An acidic protein surface with hydrophobic residues set among its carboxylates poses a chemical problem: a binder has to cover the nonpolar patches without leaving nearby charges stripped of water and unpaired. The site considered here, on segregation and condensation protein B from Ignavigranum ruoffiae, is such a surface, and the binder is a nanobody. All structures and outcomes are computed, with binding judged from modelled interfaces rather than measured.

Target sequence: MLIKRIAALIFVAGDQGISLNEIANILDKSPTVIRQQIEFLQEKVSQSDWIPVELKEYNQLYRWVTQEAYAEDIVKWARNPINQKLSRAQVETLAIIAYRQPITRMSIDQIRGVSSQNMIQRLIQRNLVEIVGEVESPGRPHLYGVSDYFMDYFGLKSLDDLPPLRDLALNAELAESNLFSLKHWTPEQEQSLFEEE

Starting nanobody: QVQLVESGGGLVQPGGSLRLSCAASGINFKYATVGWYRQAPGKQRELVARSIRYRTPEYADSVKGRFTISRDNDKSTVYLQMNSLKPEDTAVYYCNIEIDYGPEYGSRDSWGQGTQVTVSS

Here is the predicted structure of the unmutated complex.
Amino acid sequence: MLIKRIAALIFVAGDQGISLNEIANILDKSPTVIRQQIEFLQEKVSQSDWIPVELKEYNQLYRWVTQEAYAEDIVKWARNPINQKLSRAQVETLAIIAYRQPITRMSIDQIRGVSSQNMIQRLIQRNLVEIVGEVESPGRPHLYGVSDYFMDYFGLKSLDDLPPLRDLALNAELAESNLFSLKHWTPEQEQSLFEEE
Amino acid sequence: QVQLVESGGGLVQPGGSLRLSCAASGINFKYATVGWYRQAPGKQRELVARSIRYRTPEYADSVKGRFTISRDNDKSTVYLQMNSLKPEDTAVYYCNIEIDYGPEYGSRDSWGQGTQVTVSS
């Protein structure tokens, strides 16, 4: 059934999302047919009492996102010590890269006053940071910058929209505690849910 | 090394349009700052438009609303769409790629050979 094939592709694409044209190409269907099926899928999902996700489009990419009604549960899950969070050091390192890119590890270390190698490695593993070049000098140190995934993770259309450094660290904790964009929580969420942030 | 090839220049009437292209090779184009500069006879080279990864494009005040910079990272190509051209836009247009090695290492520019744009009745 075509609608299930579409839903499966969007599911496998995960946080990176998948474009209308890519879905159409993989399934050998016209983009018009795929768009009609996606609209039907969105309607069916929104009408279900059992499905806790919705299908959203961001920057021409389709992704499954959790419904805003479950934001509190996701926050509780993310605050659980056994679940993955960016450490304070990782958030600090990420913010420095986001504001100062392209930047070497040595420069990051100077700003932080401590070694950042483990922090950078973890951020690369999470696909938030990438190597964007090398300095043509002895040692050929890497230059780091933020990834396309970083932009989606924080819901940014431009780095000109970066909040102050302190607010970026807070948003990273919220984004880490919720696997999906925070933009869809604001209209329906209770203010007390984010007091400890 | 880095090679930049501009195209799309020519003669056009006032009010007309041109689209400049600059194909780059020998560089990691996706992460580079790319742009267009112009130099009219007897004048200094000036910035026209600049595309910085993940940031709003920069434009000279004299071209805002008329010119649009865009880039295609897959083709390593930067474009300048020039609409509503004026005689004052007559210049040699240069493609520029800037590689920023950060505060400790500075930046390095690469330039194309230029393409002539002439706006005349």

Residues are numbered sequentially along each chain, not by an antibody scheme. The nanobody's CDR1 lies against target Glu130 and Val132. Its CDR2 reaches the stretch from target Val146 to Asp160, while CDR3 meets target Pro102 and the region around Val135. Each trial mutates the template, meaning the best design so far, and is compared with it.

## Trial 1: Tyr101 and Tyr105

Tyr101→Asn and Tyr105→Glu replace two CDR3 rings. Tyr101 rests on target Glu134, Val135 and Leu143, and Tyr105 on Val135. The variant's predicted affinity decreases sharply, and the starting design remains the template. No reliable bound arrangement emerges. Losing nonpolar cover while adding a carboxylate near an acidic surface is a plausible cause, though the two mutations cannot be separated.

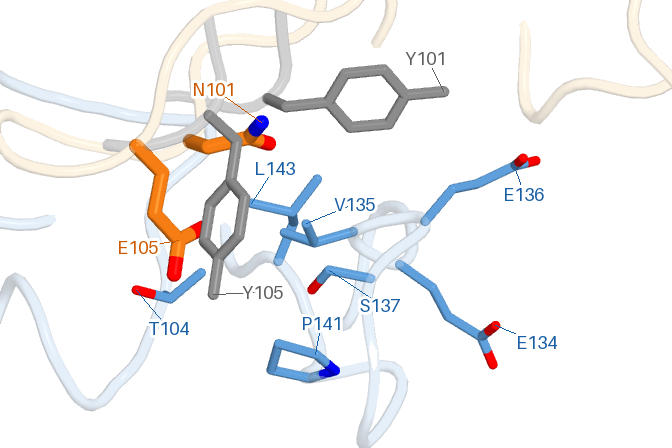
Tyr101→Asn and Tyr105→Glu near target Glu134, Val135 and Leu143, with old side chains gray, new ones orange and target residues blue. These views use one predicted model apiece and draw its polar contacts as dashes; the description keeps to bonds found in a majority of the models.

## Trial 2: Thr56

Thr56→Tyr changes a CDR2 residue that hydrogen bonds to target Asp160 through both backbone and side chain. With this mutation, affinity is expected to rise, and the variant becomes the template. Tyr56 lies against target Ser158, Asp160 and Asp161, bonding to the first two through its backbone and to Asp161 through its side chain. Binder Arg55 also settles against Asp160. The ring probably helps by covering more surface while carrying a hydroxyl to a further carboxylate.

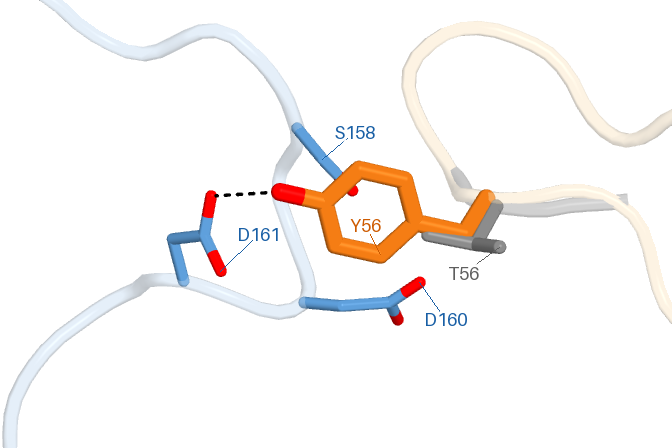
Thr56→Tyr beside target Ser158, Asp160 and Asp161.

## Trial 3: Arg53

Arg53→Ile removes CDR2's salt bridge to target Glu130 and its hydrogen bond to the Val146 backbone. The predicted outcome is essentially no change in affinity, so the template stays. Ile53 only grazes target Gln101 and Leu159, and binder Asp100 leaves target Pro102. However, binder Tyr31 takes over the bond to Val146, and binder Asn28 bonds to the backbone of target Val132, which may offset the losses.

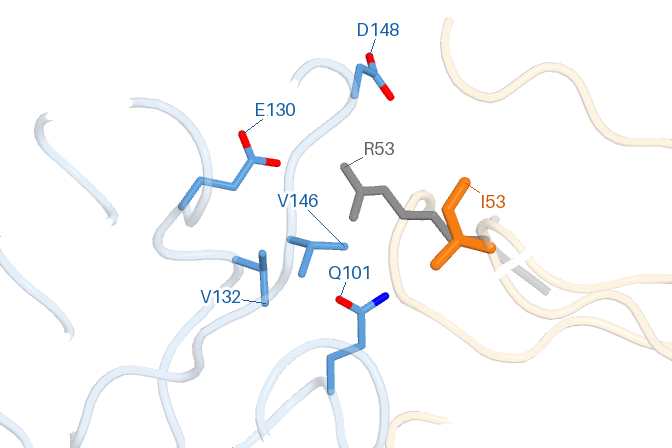
Arg53→Ile among target Gln101, Glu130 and Val146.

## Trial 4: Asp100 and Tyr105

Asp100→Tyr and Tyr105→Trp enlarge two CDR3 residues. In the template, Asp100 touches target Pro102, and Tyr105 touches target Val135 and Pro141. The variant keeps about the same predicted affinity and is not adopted. Tyr100 still meets Pro102, Trp105 trades Pro141 for target Thr104, and binder Arg53 loses its bond to target Val146. The larger rings seem to shift contacts without extending the interface usefully.

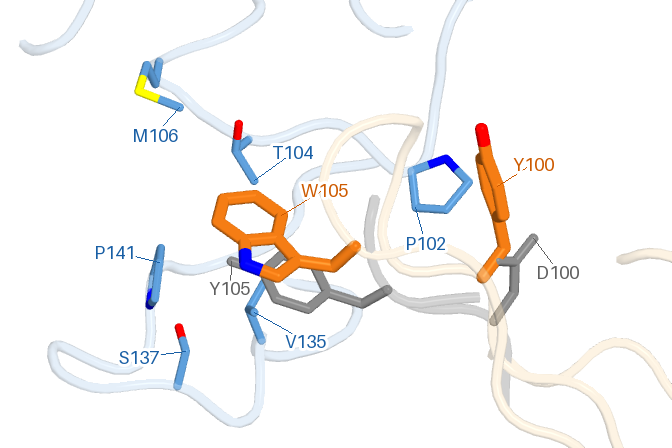
Asp100→Tyr and Tyr105→Trp near target Pro102, Thr104, Val135 and Pro141.

## Trial 5: Tyr105

Tyr105→Ser takes away the ring lying on target Val135 and Pro141. Modelled binding remains comparable, and the template is retained. Ser105 scarcely reaches Val135, while binder Tyr101 moves from Val135 to target Glu136. The ring at 105 appears dispensable, at least while Tyr101 is present.

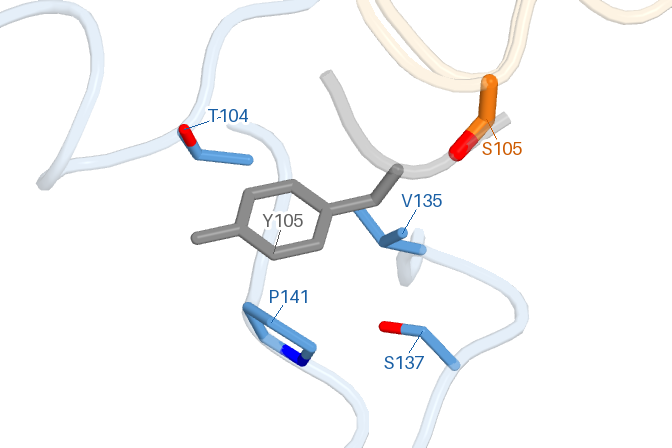
Tyr105→Ser beside target Val135 and Pro141.

## Trial 6: Tyr56

Tyr56→Met replaces the ring that packs and hydrogen bonds along target Ser158, Asp160 and Asp161. The variant's computed affinity decreases, so Tyr56 stays. Met56 merely brushes Ser158 and Asp160, and the hydrogen bonds are gone. A flexible, nonpolar chain is apparently a poor match for this polar edge.

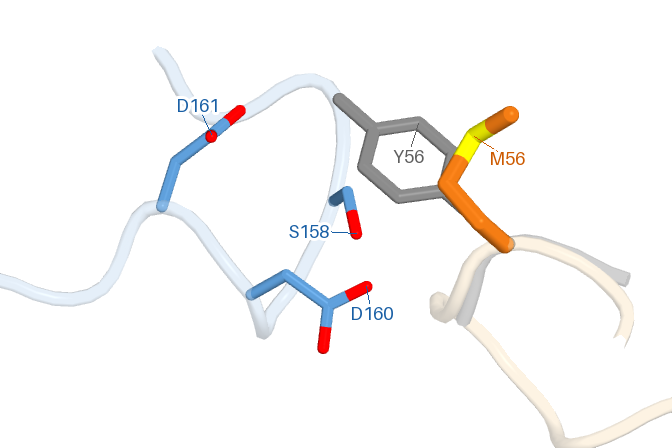
Tyr56→Met beside target Ser158, Asp160 and Asp161.

## Trial 7: Arg53

Arg53→Tyr puts a ring in place of the arginine that bonds to target Glu130 and the Val146 backbone. Should the binder carry it, affinity is predicted to fall, so Arg53 is kept. Tyr53 hydrogen bonds to target Asp148. As with isoleucine, binder Asn28 and Tyr31 gain bonds to the target backbone and binder Asp100 leaves Pro102. Here, though, binder Tyr54 also loses its packing on target Val146 and Ser147, suggesting that the new ring disturbs its neighbour.

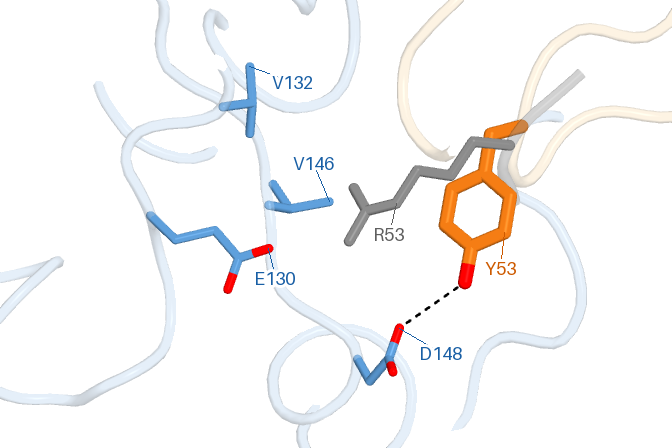
Arg53→Tyr among target Glu130, Val146 and Asp148.

## Trial 8: Arg53

Arg53→Met keeps a long side chain but gives up the same bonds to target Glu130 and Val146. The prediction is little change in affinity, and the template stands. Met53 makes only glancing contact with target Gln101, Asp148 and Leu159, and binder Asp100 again leaves Pro102. Binder Asn28 and Tyr31 bond to the target backbone, and Tyr31 also meets target Gln101. CDR1 seems able to compensate for the arginine as long as binder Tyr54 stays seated.

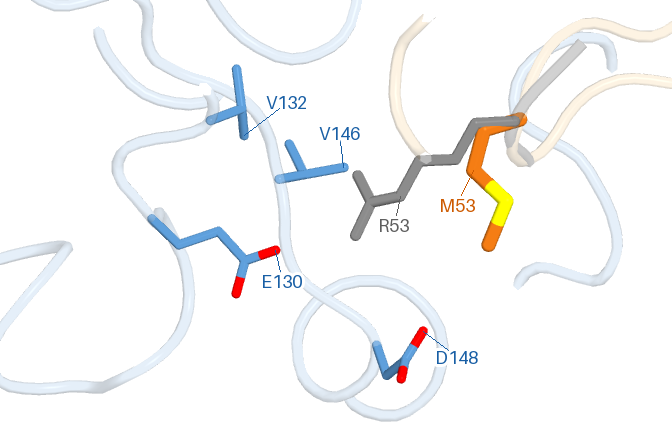
Arg53→Met among target Glu130, Val146 and Asp148.

## Trial 9: Tyr101 and Gly102

Tyr101→Trp and Gly102→Leu add bulk to CDR3, where Tyr101 covers target Glu134, Val135 and Leu143, and Gly102 just skims target Pro102 and Leu143. The variant loses predicted affinity and is set aside. Leu102 reaches Val135, but Trp101 finds no lasting contact. Binder Arg53 loses its bond to target Val146, and binder Asp100 leaves Pro102. Either the larger ring or the loss of glycine's flexibility could be unseating the loop.

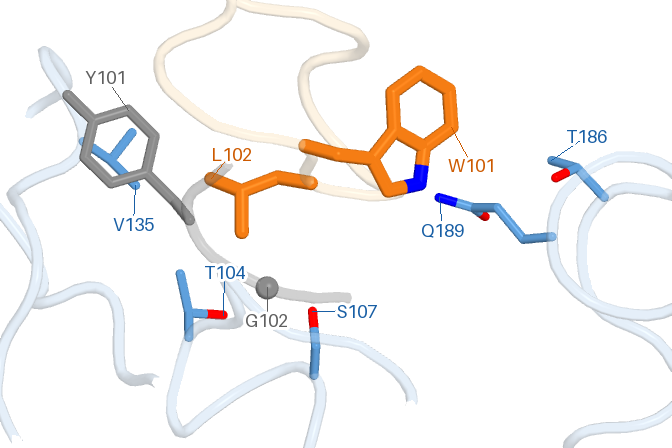
Tyr101→Trp and Gly102→Leu near target Thr104, Ser107 and Val135, with the template superposed on the variant's pose.

## Trial 10: Asp100

Asp100→Phe swaps the carboxylate resting on target Pro102 for a nonpolar ring. Predicted binding remains comparable, leaving the template unchanged. Phe100 touches the same proline and gains no other partner, so this contact seems fairly indifferent to side-chain chemistry.

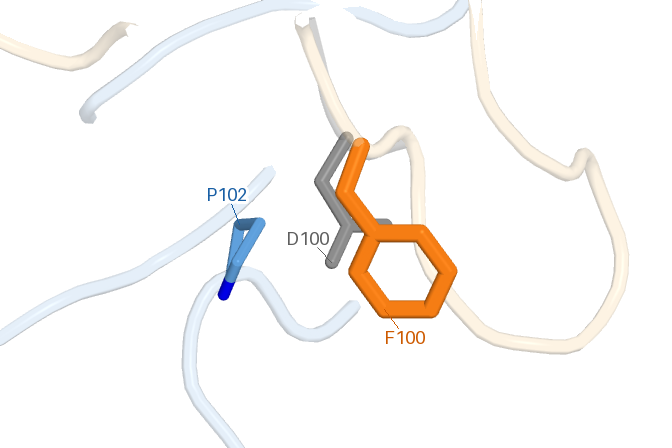
Asp100→Phe beside target Pro102.

## Trial 11: Tyr54 and Asp100

Tyr54→Met comes together with Asp100→Asn. In CDR2, Tyr54 lies against target Val146, Ser147, Asp148, Met151 and Leu159, hydrogen bonds to Asp148, and bonds through its backbone to Ser158 and Leu159. Asp100 touches target Pro102. The variant's predicted affinity increases, and both mutations enter the template.

Met54 gives up Asp148 but keeps the other packing and its own backbone bonds, while Asn100 stays on Pro102. Methionine may fit the largely hydrophobic patch more comfortably, and asparagine removes a negative charge facing an acidic target. Neither mutation is tested alone, so the credit cannot be assigned.

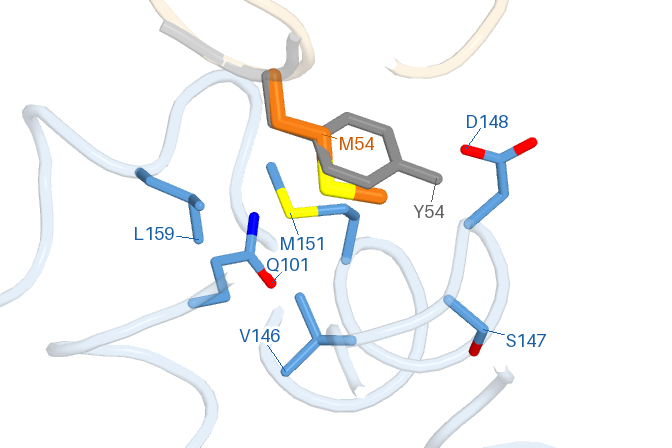
Tyr54→Met among target Val146, Asp148, Met151 and Leu159.

## Trial 12: Tyr56 and Tyr105

Tyr56→His alters the ring spanning target Ser158, Asp160 and Asp161, and Tyr105→Leu alters the one on target Val135. With both in place, affinity is expected to fall, and neither is carried forward. His56 touches Ser158 and bonds to Asp160 but misses Asp161. Leu105 retains Val135, although binder Tyr101 loses target Leu143 and binder Glu104 loses its bond to target Ser107. Histidine's shorter reach is a reasonable suspect, but the CDR3 changes could also contribute.

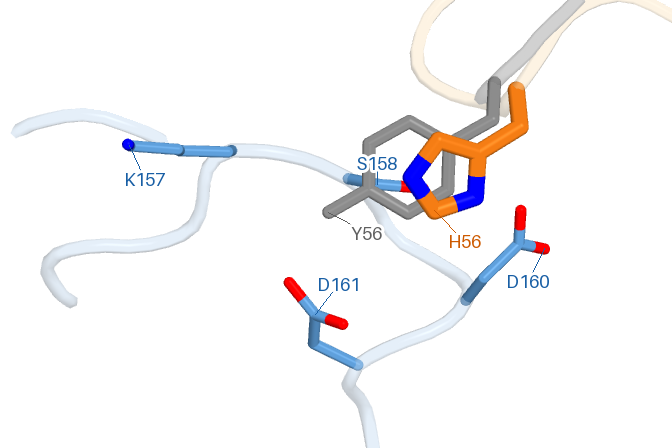
Tyr56→His beside target Ser158, Asp160 and Asp161.

## Trial 13: Tyr105 and Arg108

Tyr105→Phe removes the hydroxyl from the ring on target Val135, and Arg108→Pro replaces CDR3's salt-bridge partner for target Glu136. The predicted outcome is a large loss of affinity, so the template holds. The binder shifts position, putting Phe105 against target Arg100 and leaving Pro108 without a stable partner. Binder Tyr56 loses target Asp161, and binder Tyr101 loses target Leu143. Since position 105 tolerates even serine, the proline is the likelier cause, through lost charge or a constrained backbone, but it is not tested alone.

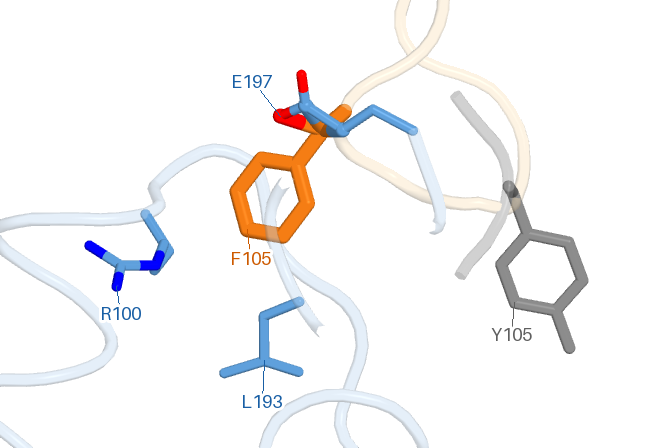
Tyr105→Phe near target Arg100, Leu193 and Glu197, with the template superposed on the variant's pose.

## Trial 14: Tyr31

Tyr31→Ile changes a CDR1 residue that hydrogen bonds to target Glu130 and lies on Glu130 and Val132. The variant roughly keeps its computed affinity, and Tyr31 remains in the template. Ile31 contacts target Pro102 and Val132. Binder Asn28, Arg53 and Arg55 gain hydrogen bonds to target Val132, Gln101 and Tyr99, respectively, while binder Met54 loses its bond to Ser158 and binder Asn100 leaves Pro102. The gains and losses appear to balance.

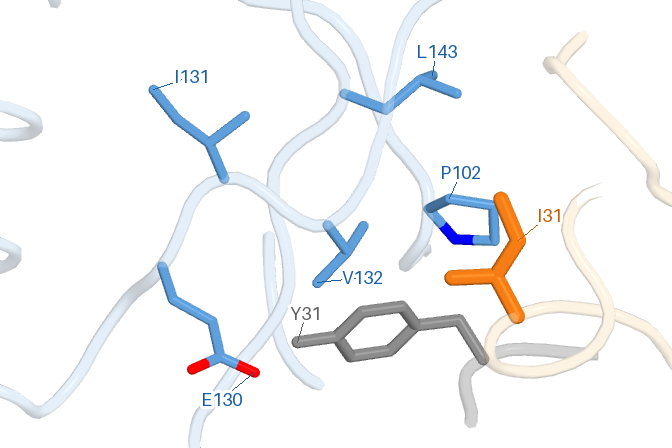
Tyr31→Ile among target Pro102, Glu130 and Val132.

## Trial 15: Tyr56 and Asn100

Tyr56→Thr restores the original residue where the ring covers target Ser158, Asp160 and Asp161, and Asn100→Pro changes the residue on target Pro102. Modelled binding deteriorates, and the template is kept. Pro100 still touches Pro102. Thr56 bonds to Ser158 and Asp160 but lacks the ring's packing and its bond to Asp161. This agrees with trial 2, although the proline may carry a cost of its own.

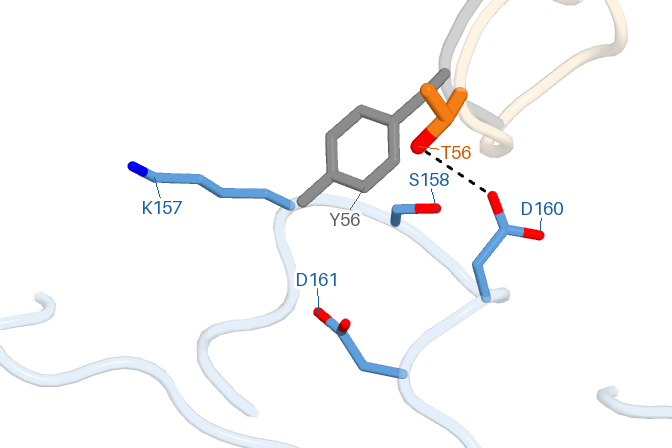
Tyr56→Thr beside target Ser158, Asp160 and Asp161.

## Trial 16: Met54

Met54→Leu replaces the side chain on target Val146, Ser147, Met151 and Leu159, at a position whose backbone bonds to Ser158 and Leu159. The variant's predicted affinity increases, making it the new template. Leu54 keeps the three hydrophobic partners and the backbone bond with Leu159 but lets go of both serines, and binder Tyr101 loses target Val135. The contacts alone do not explain the gain. Leucine may match the patch's shape better, or give up less flexibility on binding.

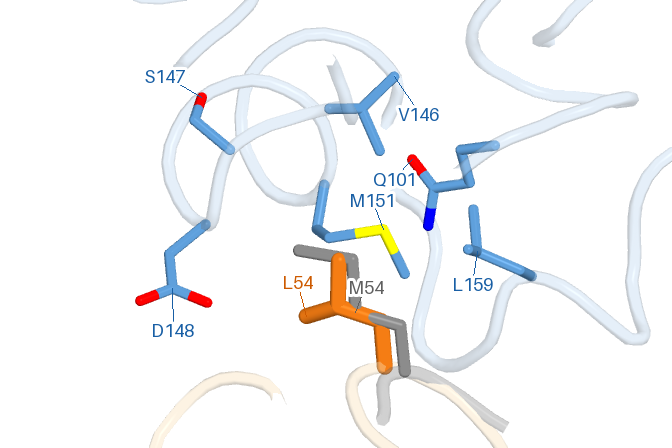
Met54→Leu among target Val146, Met151 and Leu159.

## Trial 17: Arg53

Arg53→Lys preserves the charge of the residue that pairs with target Glu130 and bonds to the Val146 backbone. Should the binder carry lysine here, affinity is predicted to fall, so arginine stays. Lys53 keeps the salt bridge but not the backbone bond, and binder Lys30 loses its own bridge to Glu130. The CDR1 compensation seen with isoleucine and methionine in an earlier template does not appear. Charge alone seems insufficient to reproduce what arginine's branched head does.

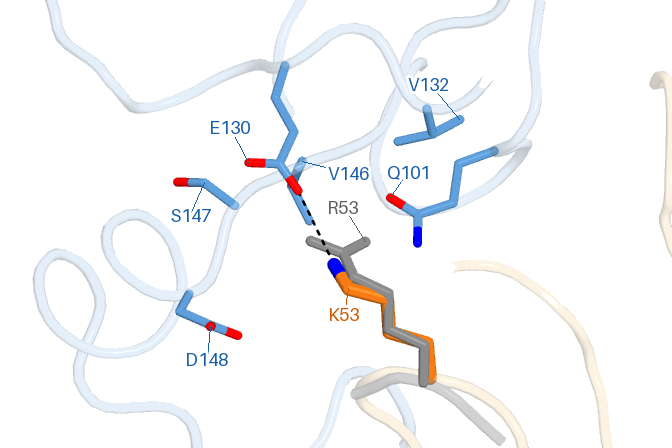
Arg53→Lys among target Glu130, Val146 and Asp148.

## Trial 18: Arg53 and Arg55

Arg53→Thr and Arg55→Asn neutralize both CDR2 arginines. Arg53 bonds to target Glu130 and Val146, while Arg55 lies along target Leu159 and Asp160 and forms a salt bridge with the latter. The prediction is a steep loss of affinity, and the template is unchanged. The variant finds no dependable pose. Because some neutral residues are tolerated at 53, the loss of Arg55 or of both charges together may be responsible, though threonine itself could also fit poorly.

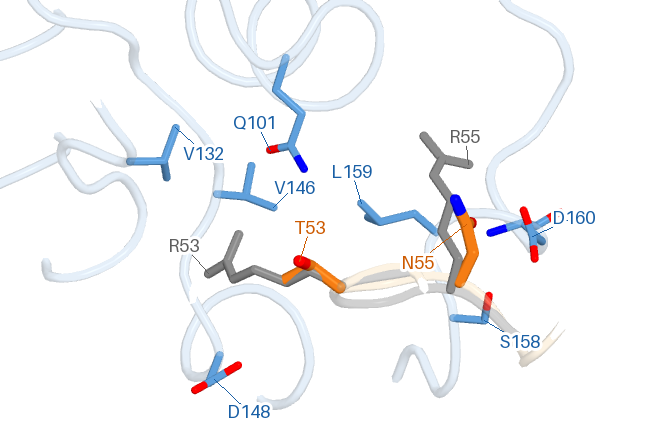
Arg53→Thr and Arg55→Asn near target Val146, Leu159 and Asp160, with the variant superposed on the template's pose.

## The resulting design

The best design is the trial 16 variant, which differs from the start by Tyr54→Leu, Thr56→Tyr and Asp100→Asn. Its interface is modelled with confidence, and its predicted binding is far better than that of the starting nanobody.

Final sequence: QVQLVESGGGLVQPGGSLRLSCAASGINFKYATVGWYRQAPGKQRELVARSIRLRYPEYADSVKGRFTISRDNDKSTVYLQMNSLKPEDTAVYYCNIEINYGPEYGSRDSWGQGTQVTVSS

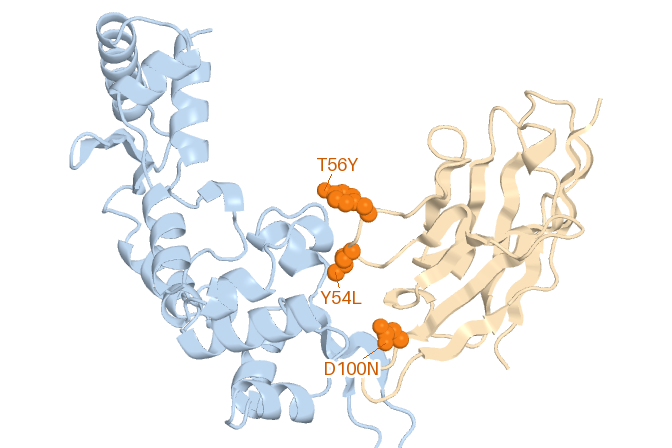
The final complex, with the target pale blue, the binder pale orange and the side chains that differ from the start as orange spheres.

## What the target asks of a binder

The predictions favor an interface centred on CDR2. At binder position 54 they favor leucine, covering target Val146, Met151 and Leu159 while its backbone pairs with Leu159. At 56 they favor tyrosine, which packs along the acidic edge and reaches target Asp161, something methionine, histidine and threonine fail to do. Arg55 and Arg53 supply countercharges for target Asp160 and Glu130. Isoleucine or methionine can stand in at 53 without predicted gain, whereas tyrosine and lysine are disfavored.

In CDR3, the models support keeping Tyr101 against target Glu134, Glu136 and Leu143, along with Gly102 and Arg108, though that evidence comes only from paired mutations. Positions 100 and 105, like 31 in CDR1, are more permissive, and larger rings at 100 and 105 bring no predicted benefit. The combinations to avoid most are neutralizing both CDR2 arginines, exchanging both CDR3 tyrosines at 101 and 105 for small polar or acidic residues, and pairing proline at 108 with phenylalanine at 105.